# A minibinder against a DUF3168 domain-containing protein

The target was a DUF3168 domain-containing protein, or possibly one domain of it. Its binding site lay mostly across β-strands and their adjoining loops, where hydrophobic side chains alternated with charged and polar ones.

Target sequence: MSLDAKKELSAALIKNKELKQLVTGGFHNLVADDVAAFPRVVFSEITNRDQEYRDNHSAASEVRFQLSIFSKADTRKNETEIAKQIDRLMKDLGYGRYDSVDLYETDTKIFHRGMRYVKTFF

Starting minibinder: MRGPRRTIRLPAPPLRSIREVVAYVKRQFPDVVEVAFFGSPDSIRADDRNGRIYLLRLRDGTWIVNEYQRQ

Structure prediction before any mutation:
Amino acid sequence: MSLDAKKELSAALIKNKELKQLVTGGFHNLVADDVAAFPRVVFSEITNRDQEYRDNHSAASEVRFQLSIFSKADTRKNETEIAKQIDRLMKDLGYGRYDSVDLYETDTKIFHRGMRYVKTFF
Amino acid sequence: MRGPRRTIRLPAPPLRSIREVVAYVKRQFPDVVEVAFFGSPDSIRADDRNGRIYLLRLRDGTWIVNEYQRQ
């Protein structure tokens, strides 16, 4: 179950027609040298070394993802709707949101909404 | 939406693994407790125990670090 969590998320994102229409720059798990359009979403599994050691001896395990919405000033109009659709999608997959931050990156002039999700497997 | 409290420029030594990048970030910001990459090894979010968030992006041999404070 947990071994397939990344594949499950990727498949769910690709199949979601509402998100596909809103997220012109697409969904990215690993983006090296990608200059995709905005808005775009990047997702990745969160690594925490202290949590990794503890979870080796636990009857339950956790999977955590960060989903980041990146926008420019002129592509932000749907940012909130994208976030709501991501929440719905992640909730349907059994995840709960435990963090959401709205940050502006001055060097690139990118608006960054980072949302974090956790799911527990037994 | 929040702008950074400050922007810091750090030299980017050659780092060859995720482990080395995490160690470098924790050495530069000793209170960091969580490090996550978002899409590539040159785009990093680090959260510390005092509510600070650092977004690190590698540009032309330099880490551009935006420091934020949670409310």

All structures and outcomes described here came from computation, and none was measured in an experiment. Each variant made one edit to the incumbent, the best design up to that point, and an edit was carried forward only if it ranked better.

## The strands facing the target

Carrying I64R, the binder was predicted to interact far more weakly with the target than the starting design did. Ile64, in binder strand 5, had rested against the target's Asp107. With arginine there, the complex could not be modelled reliably, although a positive charge might have seemed suited to an aspartate. The strand may have depended on isoleucine's particular shape. The starting design remained the incumbent.

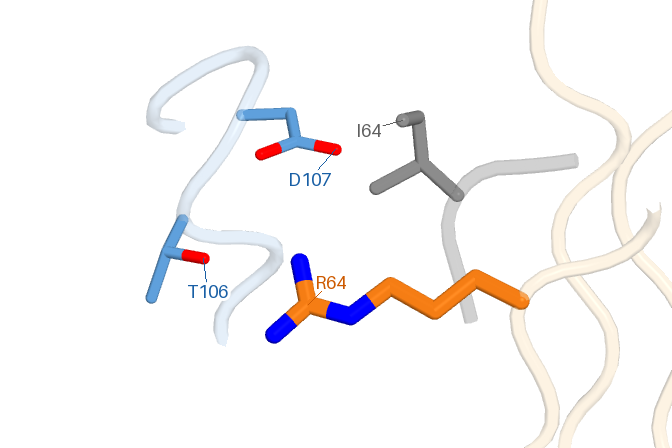
I64R beside target Thr106 and Asp107, with the old side chain in gray, the new one in orange and target residues in blue. Here and below, any dashes link polar atoms that lie close in one sampled model; only those that persist from model to model count as bonds in the text.

With S43Y, the modelled grip on the target tightened. Ser43, in binder strand 3, had made no lasting contact. Tyrosine reached the target's Phe70 and Glu105, lying against both and hydrogen-bonding to the glutamate. A ring tipped with a hydroxyl suits such a mixed aromatic and acidic patch, which plausibly helped in this background. The variant became the incumbent.

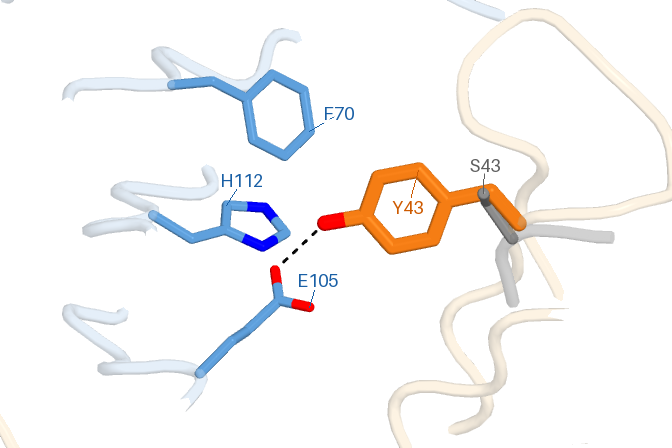
S43Y with target Phe70, Glu105 and His112.

Y43P made for a far worse predicted binder. In place of the tyrosine's contacts with target Phe70 and Glu105, there was no dependable binding arrangement at all. Proline lacks an amide hydrogen and restricts the backbone, so it probably distorted strand 3 as well as removing the ring. Tyr43 stayed.

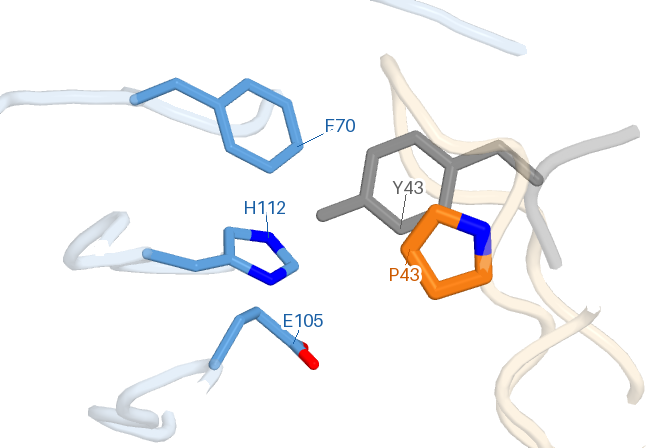
Y43P near target Phe70, Glu105 and His112.

After A36I, computed affinity was about the same. Ala36, in binder strand 2, had only grazed the target's Ile46, Gln66 and Arg116, whereas isoleucine settled against Ile46 and Gln66. Meanwhile, binder Phe38 lost its packing with target Gln66, and binder Arg45 with target Arg116. The extra bulk seemed to trade some contacts for others, and alanine was kept.

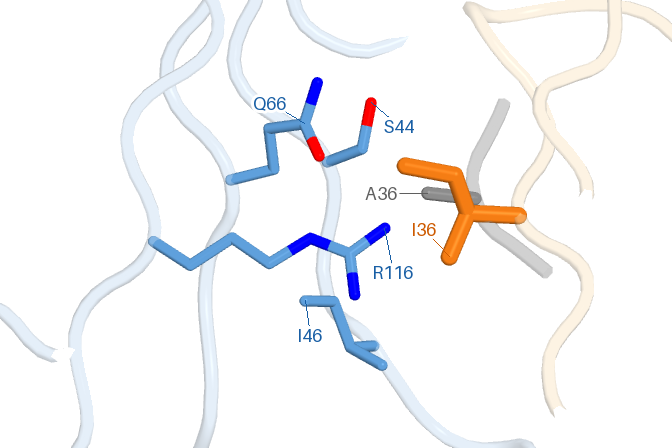
A36I among target Ser44, Ile46, Gln66 and Arg116.

## The N-terminal loop and the sheet

The R2L variant was expected to bind more tightly than the incumbent. In that design, Arg2 of the binder's N-terminal loop had formed a backbone hydrogen bond with the target's Tyr104. Leucine kept it, bonded to the backbone of target Asp102 too, and laid its side chain against target Leu103. Pairing the leucines probably helped hold the loop along the target strand. R2L joined S43Y in the incumbent.

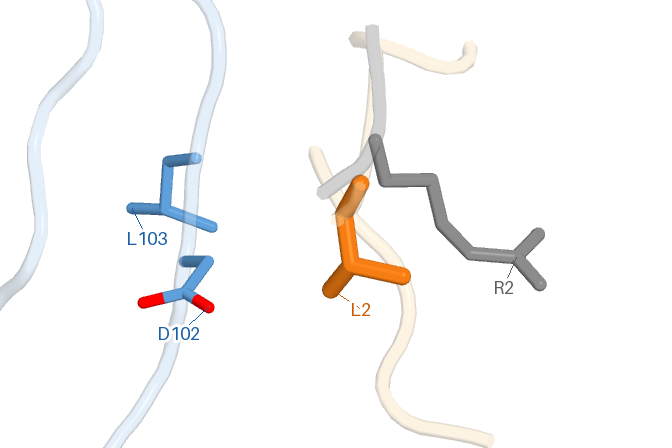
R2L alongside target Asp102 and Leu103.

Carrying L2A, the binder formed a weaker predicted interaction than the incumbent. Alanine retained the backbone bond to target Tyr104 but lost the one to Asp102, along with the contact with Leu103. A methyl group was apparently too short to anchor the loop, suggesting that even backbone bonds can depend on the side chain. Leu2 was retained.

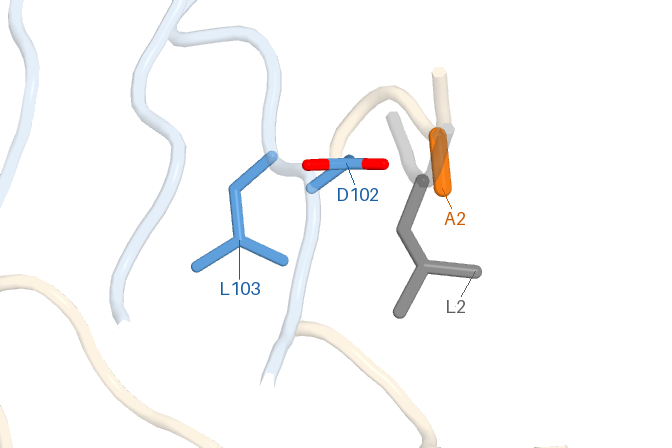
L2A alongside target Asp102 and Leu103.

With the reversion Y43S, the modelled grip neither tightened nor loosened appreciably. Serine gave up the contact with target Phe70 and the hydrogen bond to Glu105. Binder Phe38 and Arg45 also lost interactions with target Gln66, and binder Arg57 with target Thr108. The contacts did not explain why this cost so little, though tyrosine may have mattered less once Leu2 was present. The incumbent kept Tyr43.

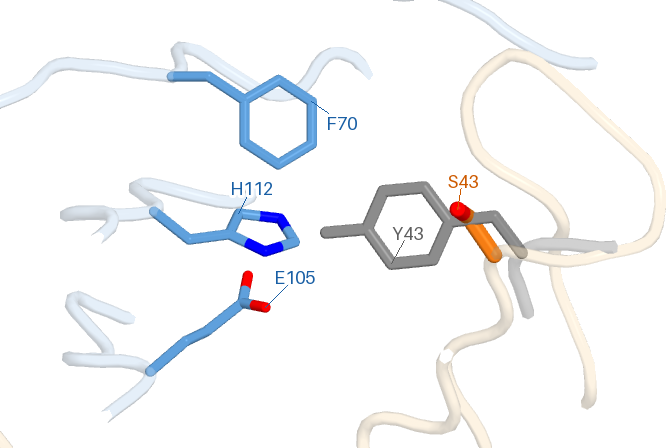
Y43S with target Phe70, Glu105 and His112.

Against the target, N66G made for a worse binder in the prediction. Asn66, in binder strand 5, had hydrogen-bonded to target Asp107, while glycine made no persistent contact. Binder Arg57 also left target Thr108, although binder Val33 gained contact with target Tyr53. The missing bond may have contributed, but glycine's flexibility could equally have unsettled the strand. The edit was dropped.

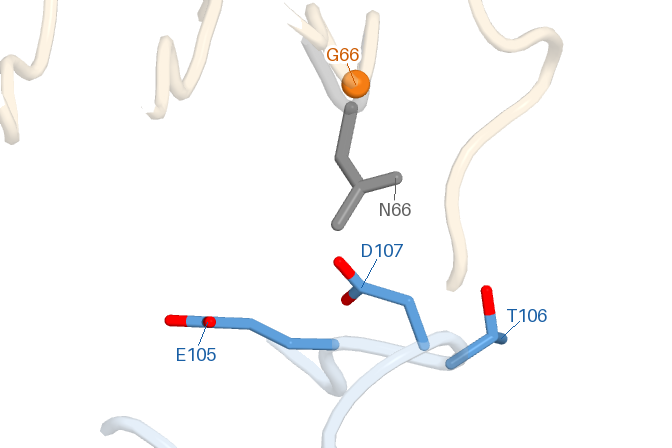
N66G near target Glu105, Thr106 and Asp107.

The L2S variant had lower computed affinity. Like alanine, serine preserved only the backbone bond to target Tyr104, losing leucine's interactions with Asp102 and Leu103. The hydrogen bond from binder Arg45 to target Gln66 also disappeared. Taken together, arginine, alanine and serine suggested that this position favored a sizeable hydrophobic side chain, and Leu2 stayed.

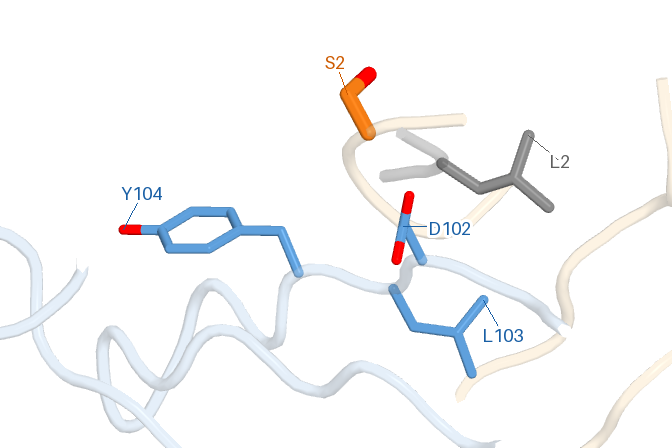
L2S beside target Asp102, Leu103 and Tyr104.

## The helix and the N-terminal loop

The K26A variant was predicted to bind on a par with the incumbent. Lys26, in the binder's helix, had no stable partner on the target, and alanine only brushed the target's Arg49. Elsewhere, the backbones of binder Val32 and Val33 gained hydrogen bonds to that arginine, and binder Glu34 gained one to target Asn48. These additions brought no clear advantage, so the edit was not kept.

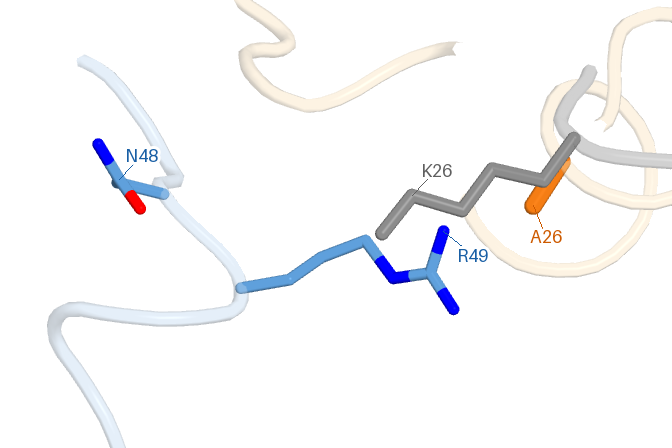
K26A opposite target Asn48 and Arg49.

Carrying K26D, the binder roughly matched the incumbent in modelled binding strength. Unlike lysine, aspartate met the target's Arg49 and formed a salt bridge with it. Binder Glu34 gained contact with target Tyr98, while binder Asn66 lost its bond to target Asp107. Surface salt bridges compete with water and often yield little, which may have been the case here. The incumbent was unchanged.

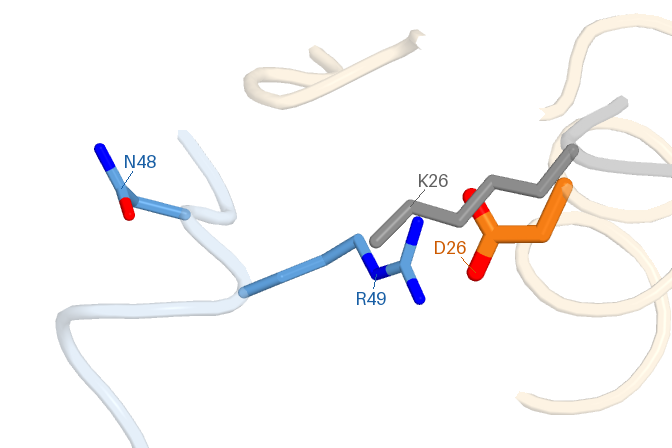
K26D opposite target Asn48 and Arg49.

The predicted grip of the P4F variant loosened. Pro4, in the binder's N-terminal loop, had sat against target Thr106, but phenylalanine found no steady partner. Binder Met1 also lost contact with target Asp102, Tyr104 and Phe111. New packing by binder Leu2, Glu34 and Ala36, against target Val101, Tyr98 and Gln66 respectively, did not compensate. Proline's rigidity probably helped position the N terminus, and it was retained.

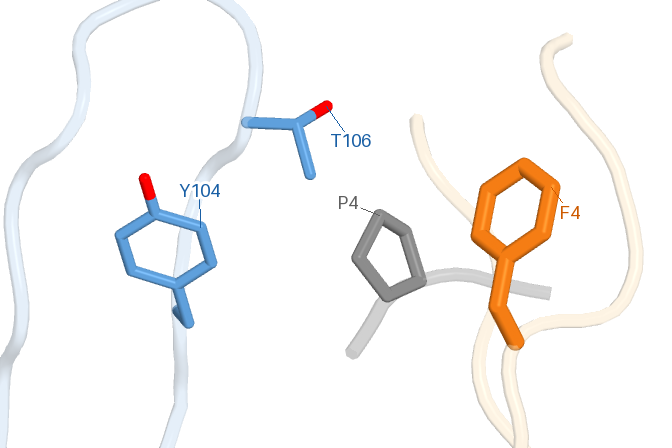
P4F near target Tyr104 and Thr106.

V22H made for an essentially unchanged binder by prediction. Val22, in the binder's helix, had lightly touched target Thr47, and histidine turned that touch into a hydrogen bond. A salt bridge also appeared between binder Arg59 and target Asp107. These polar contacts may have done little more than replace bonds to water, and Val22 stayed.

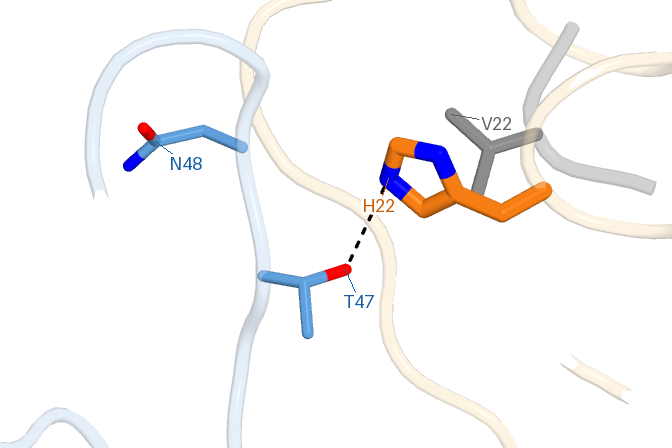
V22H beside target Thr47 and Asn48.

## The sheet face and the N terminus

With E34K, computed affinity fell sharply. Glu34, in binder strand 2, had lain against target Ile46 and formed salt bridges with the target's Arg64 and Arg116. Lysine lost these and placed a positive charge beside the same arginines. Binder Arg45 also lost its hydrogen bond to target Gln66. Replacing attraction with repulsion was the likeliest cause, and the edit was rejected.

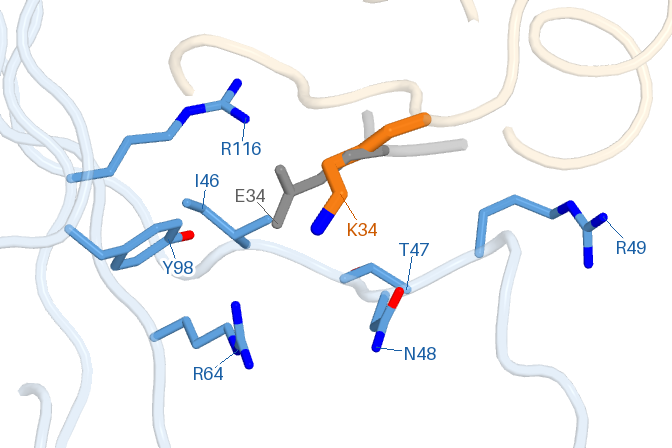
E34K among target residues including Ile46, Arg64, Tyr98 and Arg116.

The L55F variant was expected to bind far more loosely than the incumbent. Leu55, in binder strand 4, had fitted against target Leu103, Glu105 and His112. Phenylalanine kept Leu103 and His112 but lost Glu105, and its neighbors suffered too. Binder Ile53 lost its packing with target Val101, binder Tyr68 its packing with target Tyr104, and binder Asn66 its bond to target Asp107. The larger, rigid ring probably wedged a close-fitting region apart. Leu55 remained.

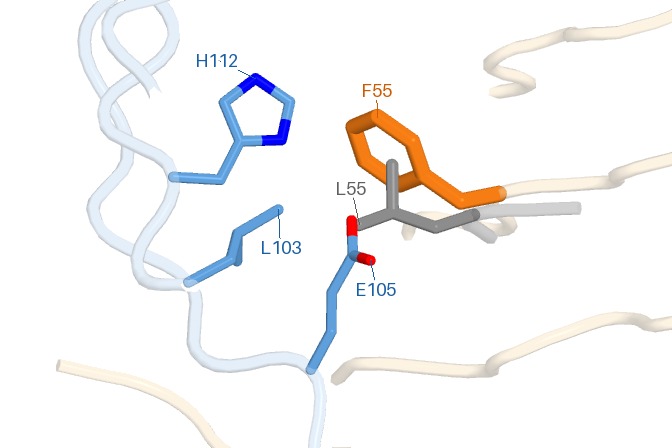
L55F against target Leu103, Glu105 and His112.

Carrying M1L, the binder formed a predicted interaction about as strong as the incumbent's. Met1, at the binder's N terminus, had contacted target Asp102, Tyr104 and Phe111. Leucine covered the same residues and added Leu103, while binder Arg45 lost its bond to target Gln66. Either hydrophobic side chain seemed adequate for this patch, and methionine was kept.

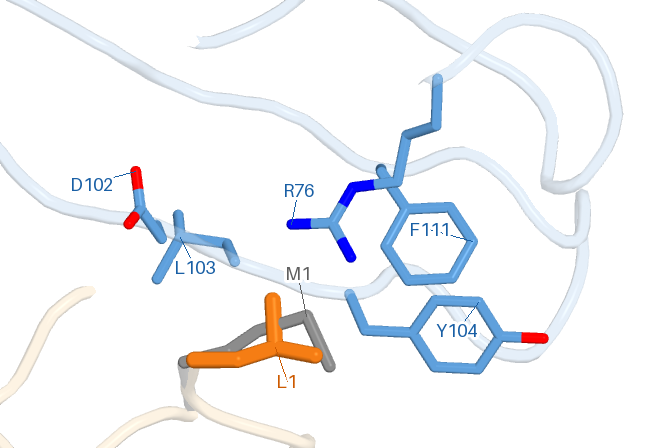
M1L with target Arg76, Asp102, Leu103, Tyr104 and Phe111.

## The helix and the margins of the sheet

With K26R, the modelled grip tightened greatly. Where lysine had made no lasting contact, arginine reached from the binder's helix to form a salt bridge with target Glu52. It also lay against target Arg49 despite their like charges, an arrangement that the flat guanidinium groups of arginines can permit. The backbones of binder Pro30 and Val33 gained hydrogen bonds to target Arg49, and binder Glu34 bonded to target Asn48. Binder Phe38 lost contact with target Gln66, and binder Asn66 its bond to target Asp107.

The Val33 and Glu34 bonds had also appeared with alanine, and aspartate had also touched target Arg49, in each case without benefit. The gain therefore probably came from features particular to arginine, such as reaching Glu52 while lying against Arg49. K26R entered the incumbent.

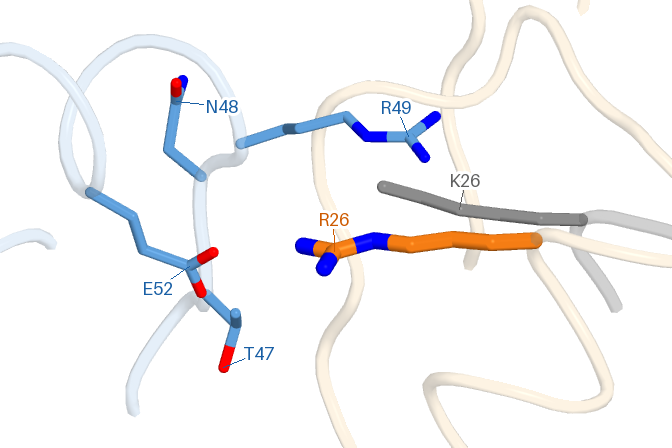
K26R with target Thr47, Asn48, Arg49 and Glu52.

F38L made for a binder of much the same predicted strength. Phe38, in the loop after binder strand 2, had rested against the rings of target Phe70 and His112. Leucine only skimmed target Val42, Gln66, Ser68 and His112. The aromatic contact was apparently dispensable in this background, but leucine offered no gain and Phe38 stayed.

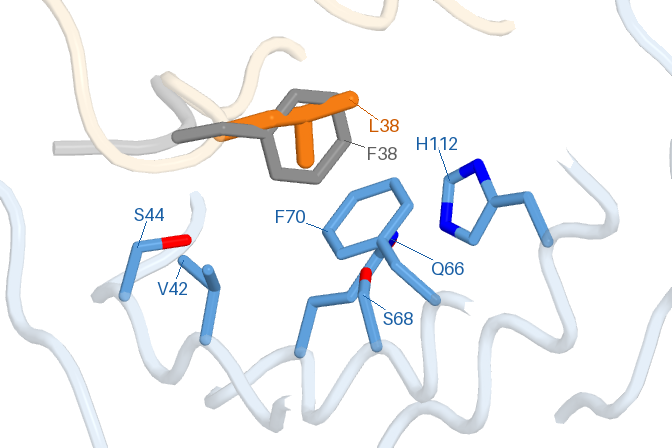
F38L among target Val42, Ser44, Gln66, Ser68, Phe70 and His112.

After I64L, computed affinity was far worse. Ile64, in binder strand 5, had made only glancing contact with target Asp107 in the incumbent, yet with leucine the binder could not be placed on the target with confidence. So slight a contact did not explain the result. Leucine and arginine both lack isoleucine's β-branch, which suggested a role in supporting the binder's own strand. Ile64 was kept.

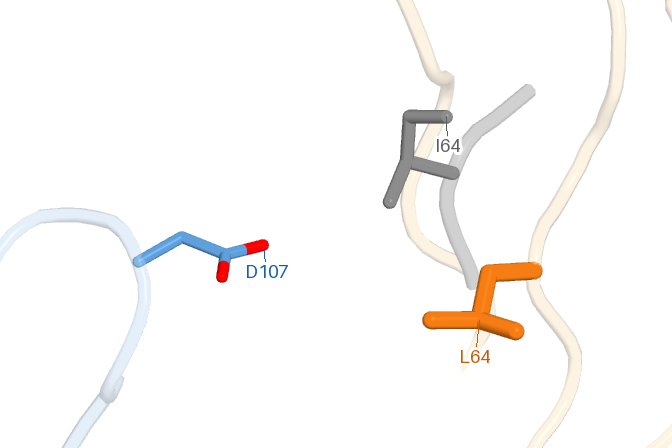
I64L beside target Asp107.

## The interface as a whole

The best design combined R2L, K26R and S43Y. It was predicted to bind far better than the starting design, and its interface was modelled with confidence.

Final sequence: MLGPRRTIRLPAPPLRSIREVVAYVRRQFPDVVEVAFFGSPDYIRADDRNGRIYLLRLRDGTWIVNEYQRQ

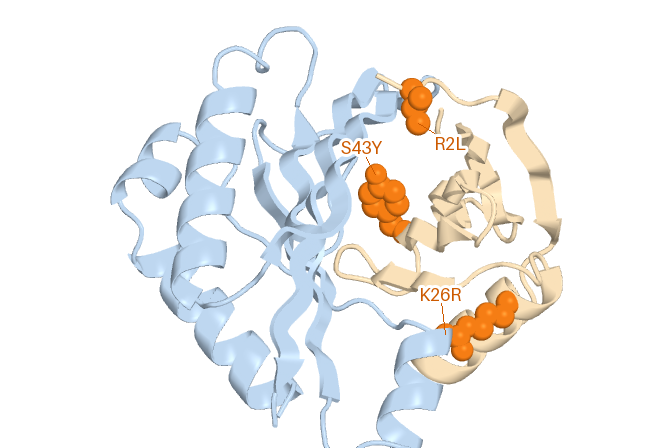
The final complex, with the target in pale blue, the binder in pale orange and the side chains that differ from the start as orange spheres.

The predictions favored a binder that met the target's hydrophobic strand surface with closely fitting side chains. Binder Leu2 and Leu55 both lay against target Leu103, while the N-terminal backbone paired with target Asp102 and Tyr104, probably helped by Pro4. The charged part of the site favored glutamate at binder position 34, facing target Arg64 and Arg116, and arginine at position 26, reaching target Glu52. In binder strand 5, Ile64 and Asn66 were preferred to the replacements tried.

Other binder positions allowed more freedom. Tyr43 helped in one background but was dispensable in another, and leucine at 1 or 38, isoleucine at 36 and histidine at 22 changed little. The predictions argued against small residues at position 2, phenylalanine at 4 or 55, a positive charge at 34, proline at 43, glycine at 66, and arginine or even leucine at 64.